Student: The target is a glyoxalase/bleomycin resistance/dioxygenase family protein from Mageeibacillus indolicus: MNMKPIVLDAIVLDSPDVRLLTEFYARLLSWKIDFINDETCGRVSSPNGGCKILIQLNKIYERPIWPEQKQSQQQQAHLDFELQNQEEMKIAIQHALGCGATMAKEQFGYNKSKQAYSWVTLIDPVGHPFCFVIW

The starting binder is a nanobody, numbered sequentially along its chain: QVQLQESGGGLVQAGGSLRLSCAASGSISGIFFTGWYRQAPGKEREFVAAILDDGITFYADSVKGRFTISRDNAKNTVYLQMNSLKPEDTAVYYCAVFILTGDFYDYWGQGTQVTVSS

Folding the sequences together gives this model.
Amino acid sequence: MNMKPIVLDAIVLDSPDVRLLTEFYARLLSWKIDFINDETCGRVSSPNGGCKILIQLNKIYERPIWPEQKQSQQQQAHLDFELQNQEEMKIAIQHALGCGATMAKEQFGYNKSKQAYSWVTLIDPVGHPFCFVIW
Amino acid sequence: QVQLQESGGGLVQAGGSLRLSCAASGSISGIFFTGWYRQAPGKEREFVAAILDDGITFYADSVKGRFTISRDNAKNTVYLQMNSLKPEDTAVYYCAVFILTGDFYDYWGQGTQVTVSS
Repeated sequence: MNMKPIVLDAIVLDSPDVRLLTEFYARLLSWKIDFINDETCGRVSSPNGGCKILIQLNKIYERPIWPEQKQSQQQQAHLDFELQNQEEMKIAIQHALGCGATMAKEQFGYNKSKQAYSWVTLIDPVGHPFCFVIW
Repeated sequence: QVQLQESGGGLVQAGGSLRLSCAASGSISGIFFTGWYRQAPGKEREFVAAILDDGITFYADSVKGRFTISRDNAKNTVYLQMNSLKPEDTAVYYCAVFILTGDFYDYWGQGTQVTVSS
């Protein structure tokens, strides 16, 4: 007996400020805000469908440290957003900074043989790392 | 290390124009883009305009059609031409350069005041 494939509906991110982070991802990705419910939960979704991003209030939030350090709050997962080429990458980085992201100081995605970045790591306004990637 | 010097701010009447300059010196290879940001009293710093290393420009919606960013590579200087100025453009304007040549580096100027009187 084979189960039907289960859909991954959403990934959930903690935030000390649900509206701030929900609005950030909506602007960053040009996605729709589905709701912000009593400032405890928010969701954004792509016009093209797929996995959603939920934002969940954490009143005792501790900002993650990246790259990882022992005995610090470490990120356990992050989001990769796929782009098509280096020109799109440059535009996306500038756009993300304008939305309130910061660049991670250390960057590990430079591909010397292509003389180009395969990924660049940024930090969202509450400290979650995320990447723009080109596969 | 990169040092940035903004200039060109001042007091101007609404409808007037100013041109800001951002001169870069030091280790300027690898600049990925240069941007202008502004901060009004009691507000968060906001994006104004940017020019990428390949010359592509980007503008905040509030300044499109009024402001033009440009670059003179011989002088290592980026300009912000601000036309049709409004009182809501009053702010301290900061130049920033962003370098991505392995690790990431950002460098900021001290800012130049722009005041638009009605």

Where do they meet?

Tutor: The binder's CDR1, CDR2 and framework residue F47 cover a helical patch around target K90, I93, Q94, L97 and G98. CDR3 reaches from there to target M103, K105, Q107, Y117 and V120. All structures and effects on binding here are computed estimates, not measurements.

Student: In round one, would F32Y help or hurt the interaction?

Tutor: Hurt, the prediction says. F32 in CDR1 rests against target K90 and I93. Tyrosine adds only a hydroxyl, yet the variant has no reliable placement on the target, so its contacts cannot tell us why. The starting design remains our reference, the best design so far.

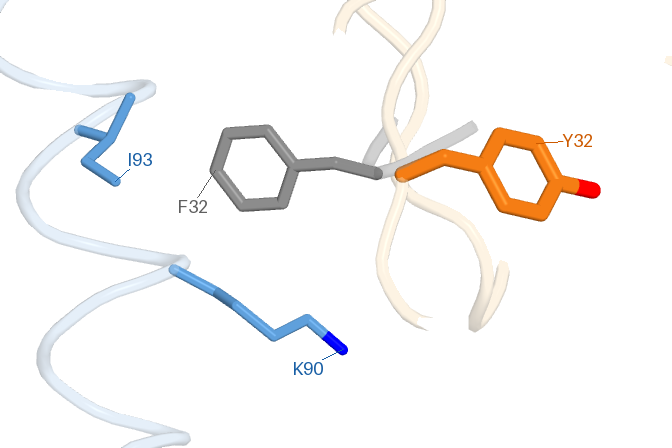
F32Y near target K90 and I93, with the old side chain gray, the new one orange and target residues blue. Here and below, any dashes link polar atoms that lie close in one sampled model; the text goes by what most predictions agree on, which may be fewer bonds.

Student: Hypothetically, would A50N make binding worse or better?

Tutor: Better, as modelled. A50 in CDR2 simply leans on target Q94, whereas asparagine hydrogen-bonds to it. Binder D54 also gains a salt bridge to target K90, while binder L100 leaves target Q107. Giving the glutamine a polar partner plausibly explains the gain. A50N enters the reference.

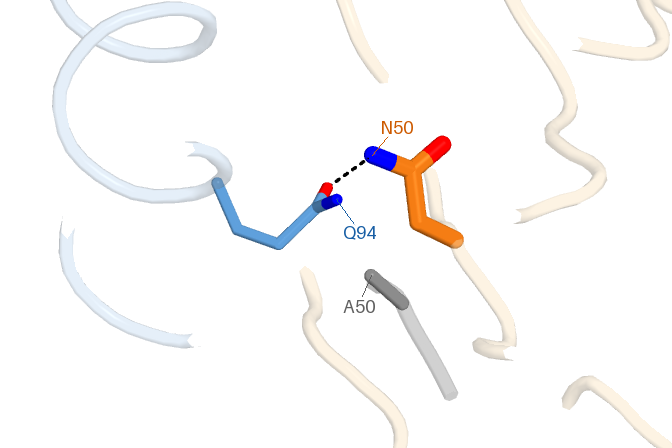
A50N beside target Q94.

Student: Might the F104M variant be expected to bind more poorly?

Tutor: Yes, far poorer binding is expected. F104 in CDR3 lies against target M103 and K105 and shares a backbone hydrogen bond with the latter. With methionine, no convincing complex emerges. A flexible chain may be unable to brace the loop as the flat ring does. F104 stays.

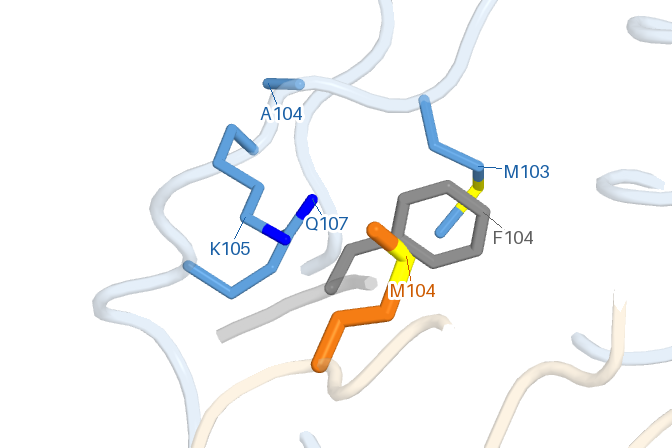
F104M with target M103, A104, K105 and Q107.

Student: What would you expect F32Y to do now that the reference carries N50?

Tutor: Probably strengthen binding, according to the prediction. Y32 gives up the packing on target K90 and I93 and has no steady contact itself, but binder I31 picks up K90 and binder F33 picks up I93. Binder F47 gains target G98, while F33 loses target L97 and binder D103 loses target E106. Only A50N separates this round from the first, so its hydrogen bond may let CDR1 resettle productively. F32Y is kept.

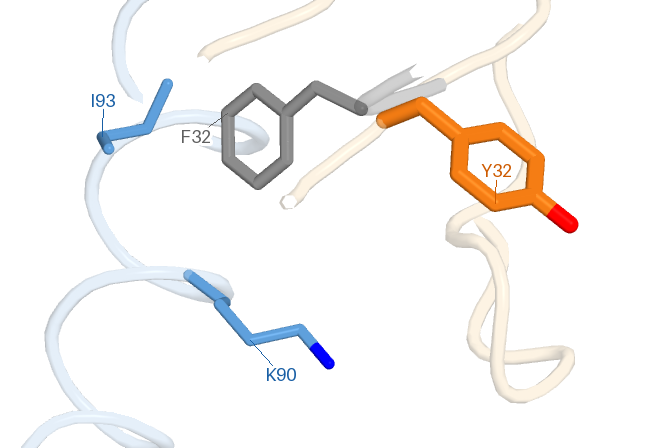
F32Y beside target K90 and I93.

Student: In the computational model, does I31P tighten or loosen the complex?

Tutor: It greatly loosens the modelled complex. I31 in CDR1 touches target K90 and Y117, and the proline variant cannot be placed with confidence. Proline removes the branched side chain and restricts the backbone, and either could be responsible. We keep I31.

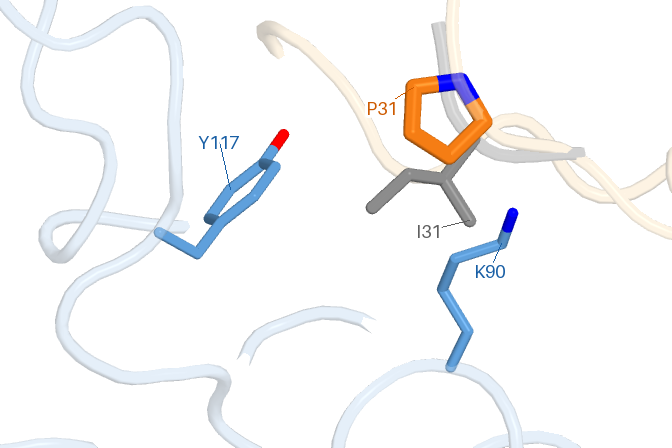
I31P laid onto the earlier design's pose, with target K90 and Y117.

Student: Would D54Y help or hurt?

Tutor: It is predicted to hurt badly. D54 in CDR2 sits near target E87, another negative charge, so removing it might look attractive. But tyrosine finds no lasting partner, and the hydrogen bond from binder I56's backbone to target Q94 disappears. The bulky ring may disturb the loop. D54 remains.

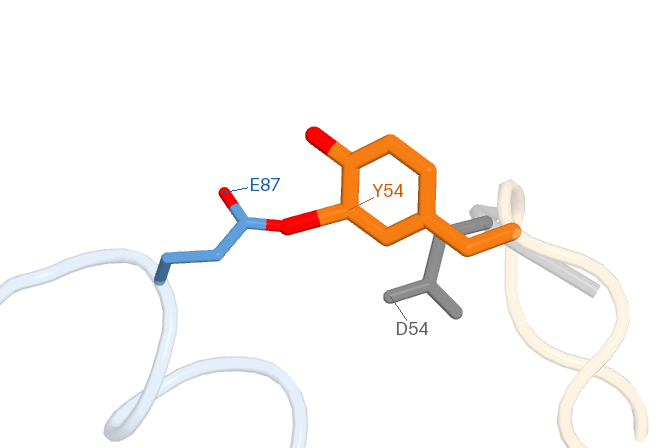
D54Y near target E87, with the old binder laid onto the new pose.

Student: Would N50L make this a worse binder or a better one?

Tutor: Far worse, by prediction. Binder N50 both nestles against target Q94 and hydrogen-bonds to it, while the leucine variant has no dependable pose. Leucine is similar in size but, like the original alanine, has no polar group, which suggests that the amide is what matters. N50 stays.

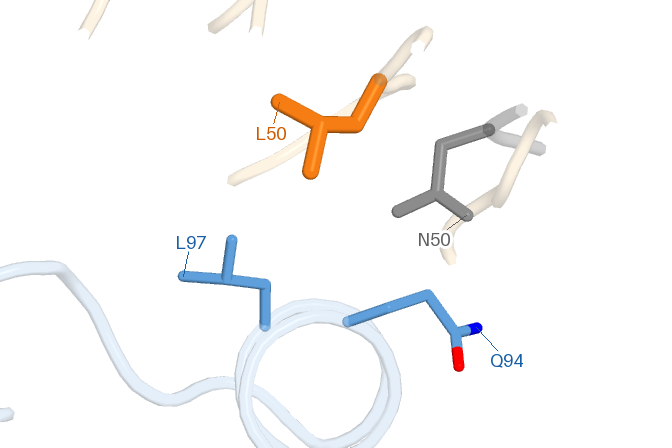
N50L with target Q94 and L97.

Student: Might D103S be expected to weaken binding?

Tutor: Yes, much weaker binding is expected. D103 in CDR3 hydrogen-bonds to the backbone of target Q107. With serine, the binder's placement becomes uncertain. Perhaps the shorter, uncharged side chain cannot hold that link or support the loop's shape. The reference keeps D103.

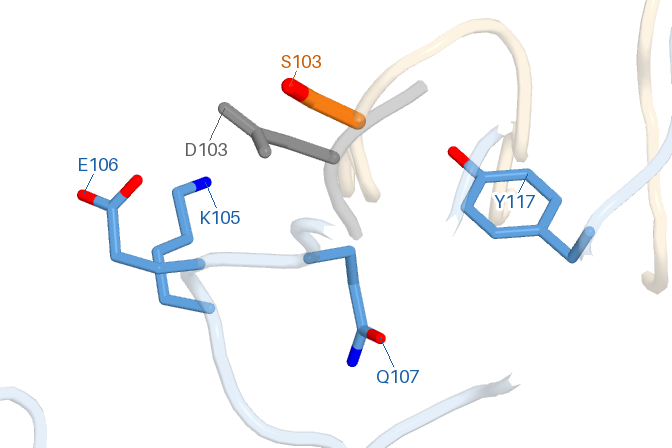
D103S with target K105, E106, Q107 and Y117.

Student: What would you expect F58L to do to binding strength, if anything?

Tutor: Probably increase it, going by the model. F58 in CDR2 spans target Q94, H95 and G98, whereas leucine touches only Q94. Binder L100 also loses target V120. Those losses do not explain the improvement, though a smaller side chain may fit more easily against the helix. F58L is carried forward.

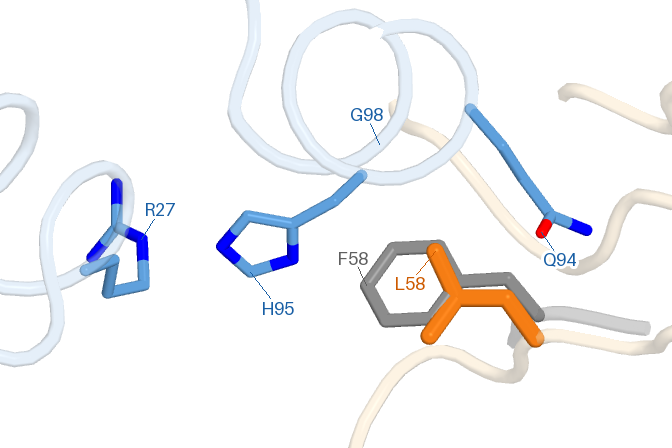
F58L with target R27, Q94, H95 and G98.

Student: Does L52S tighten or loosen the modelled complex?

Tutor: It tightens it in the model. L52 in CDR2 presses on target I91 and Q94, while serine only grazes Q94. Binder F33 gains target K90, and binder D54 is no longer close to target E87, although binder I56 and L58 lose their packing on target I91 and Q94, respectively. Less bulk may let the loop settle with less charge repulsion. L52S joins the reference after a separate round, T57V, is judged against the design that still has L52.

Student: Taking that earlier round first, then, does T57V tighten or loosen the complex?

Tutor: Neither; predicted binding is about the same. T57 in CDR2 only brushes target Q94, and the similarly shaped valine does likewise, so the hydroxyl seems to add little at the interface. T57 stays.

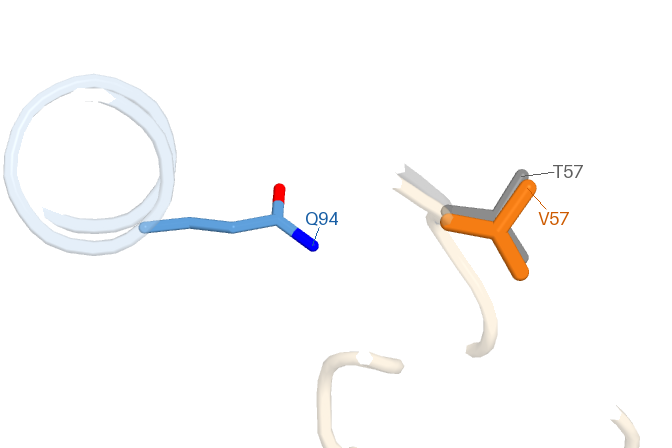
T57V beside target Q94.

Student: So which design does L52S build on?

Tutor: The one carrying F32Y, A50N and F58L. Serine's predicted advantage is over that design, and adding it gives the new reference.

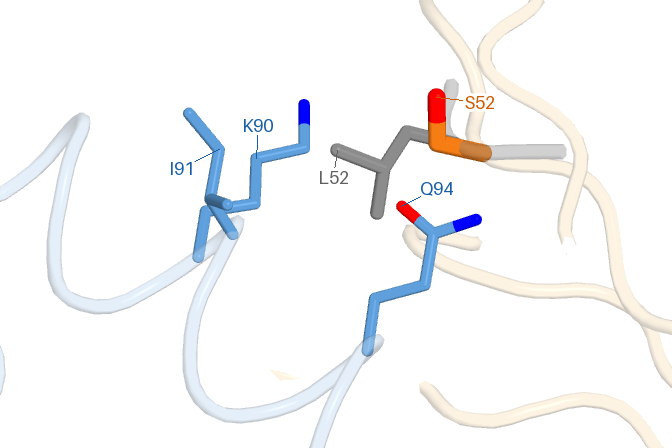
L52S with target K90, I91 and Q94.

Student: Hypothetically, would F98I make binding worse or better?

Tutor: Neither, as computed. F98 in CDR3 rests on target L97. Isoleucine keeps that hydrophobic contact and adds target M103, but binder N50 loses its hydrogen bond to the backbone of target Q94. The gain and loss may cancel. F98 is retained.

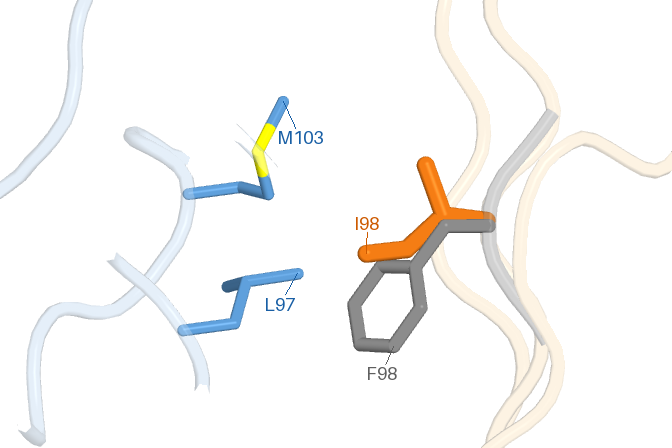
F98I with target L97 and M103.

Student: Might the D53P variant bind more poorly?

Tutor: No; predicted binding is similar. D53 in CDR2 forms a salt bridge with target K90, whereas proline makes no stable contact. Binder D54 also loses its bridge to K90 and comes near target E87. In possible compensation, binder I31 reaches target Y117, and binder F104's backbone gains a hydrogen bond to target K105. The reference is unchanged.

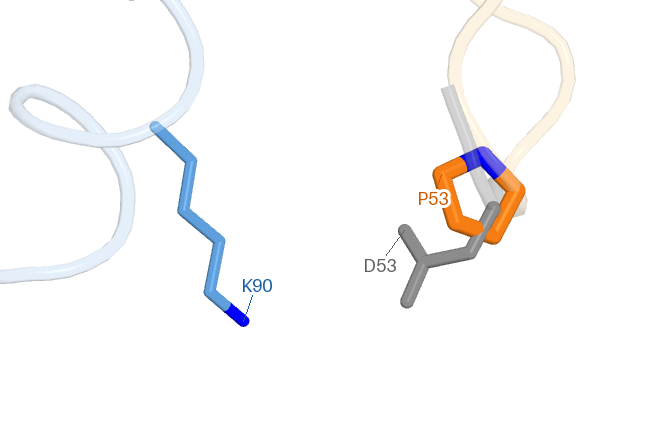
D53P beside target K90.

Student: What would you expect from I56S?

Tutor: Probably weaker binding, the model suggests. This CDR2 position hydrogen-bonds to target Q94 through its backbone with either residue, but with serine, binder F98 loses contact with target L97. Isoleucine may therefore help indirectly, by keeping the binder well seated. I56 stays.

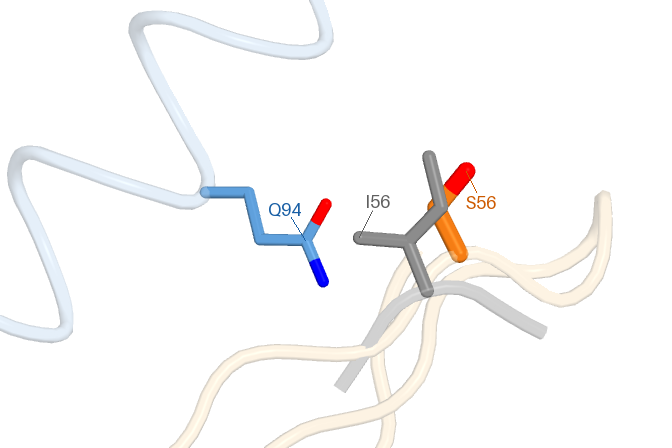
I56S beside target Q94.

Student: In the model, does G102R tighten or loosen the complex?

Tutor: It loosens the computed complex. G102 in CDR3 hydrogen-bonds through its backbone to target Y117. Arginine preserves that bond and leans on target Y110, and binder T101 adds a backbone bond to Y117. However, arginine brings positive charge close to target K112. That repulsion, or the loss of glycine's flexibility, may outweigh the new contacts. G102 remains.

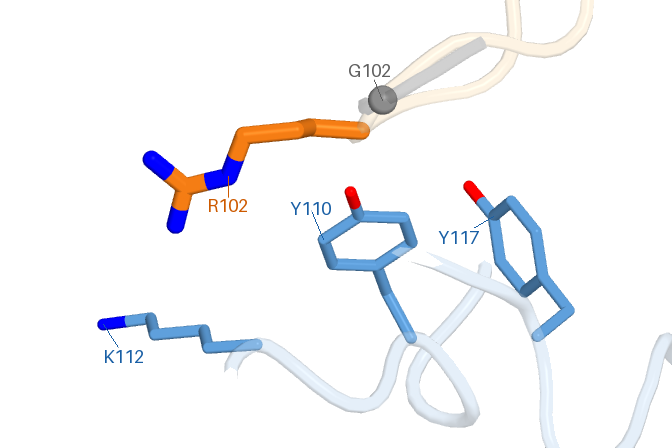
G102R with target Y110, K112 and Y117.

Student: Which design comes out best overall?

Tutor: The one with F32Y, A50N, L52S and F58L, which has a confidently modelled interface and is predicted to bind far better than the start: QVQLQESGGGLVQAGGSLRLSCAASGSISGIYFTGWYRQAPGKEREFVANISDDGITLYADSVKGRFTISRDNAKNTVYLQMNSLKPEDTAVYYCAVFILTGDFYDYWGQGTQVTVSS

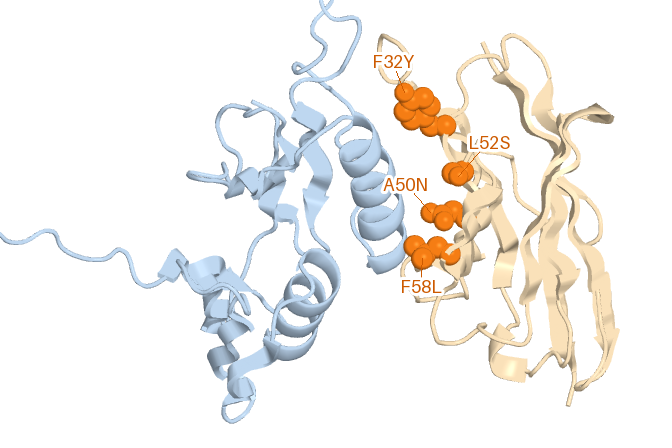
The whole final complex, with the target pale blue, the binder pale orange and side chains that differ from the start as orange spheres.

Student: What does this target want from a binder?

Tutor: The predictions favor a polar partner for target Q94 with hydrophobic packing around it. Binder N50 supplies the amide and I56 a backbone hydrogen bond, while F33, F47 and F98 cover the helix, with isoleucine serving about as well at 98. Nearby, smaller residues are preferred: serine at binder 52 and leucine at 58. Tyrosine at 32 is favored only once N50 is present. Binder D53 and D54 pair with target K90, although those salt bridges appear replaceable.

Against the target's loops, the predictions favor leaving CDR3 largely alone, with L100 on target M103 and Y117, glycine at 102, aspartate at 103 and an aromatic ring at 104. They argue against giving the binder proline at 31, leucine at 50, tyrosine at 54, serine at 56 or 103, methionine at 104, or an arginine at 102 near target K112.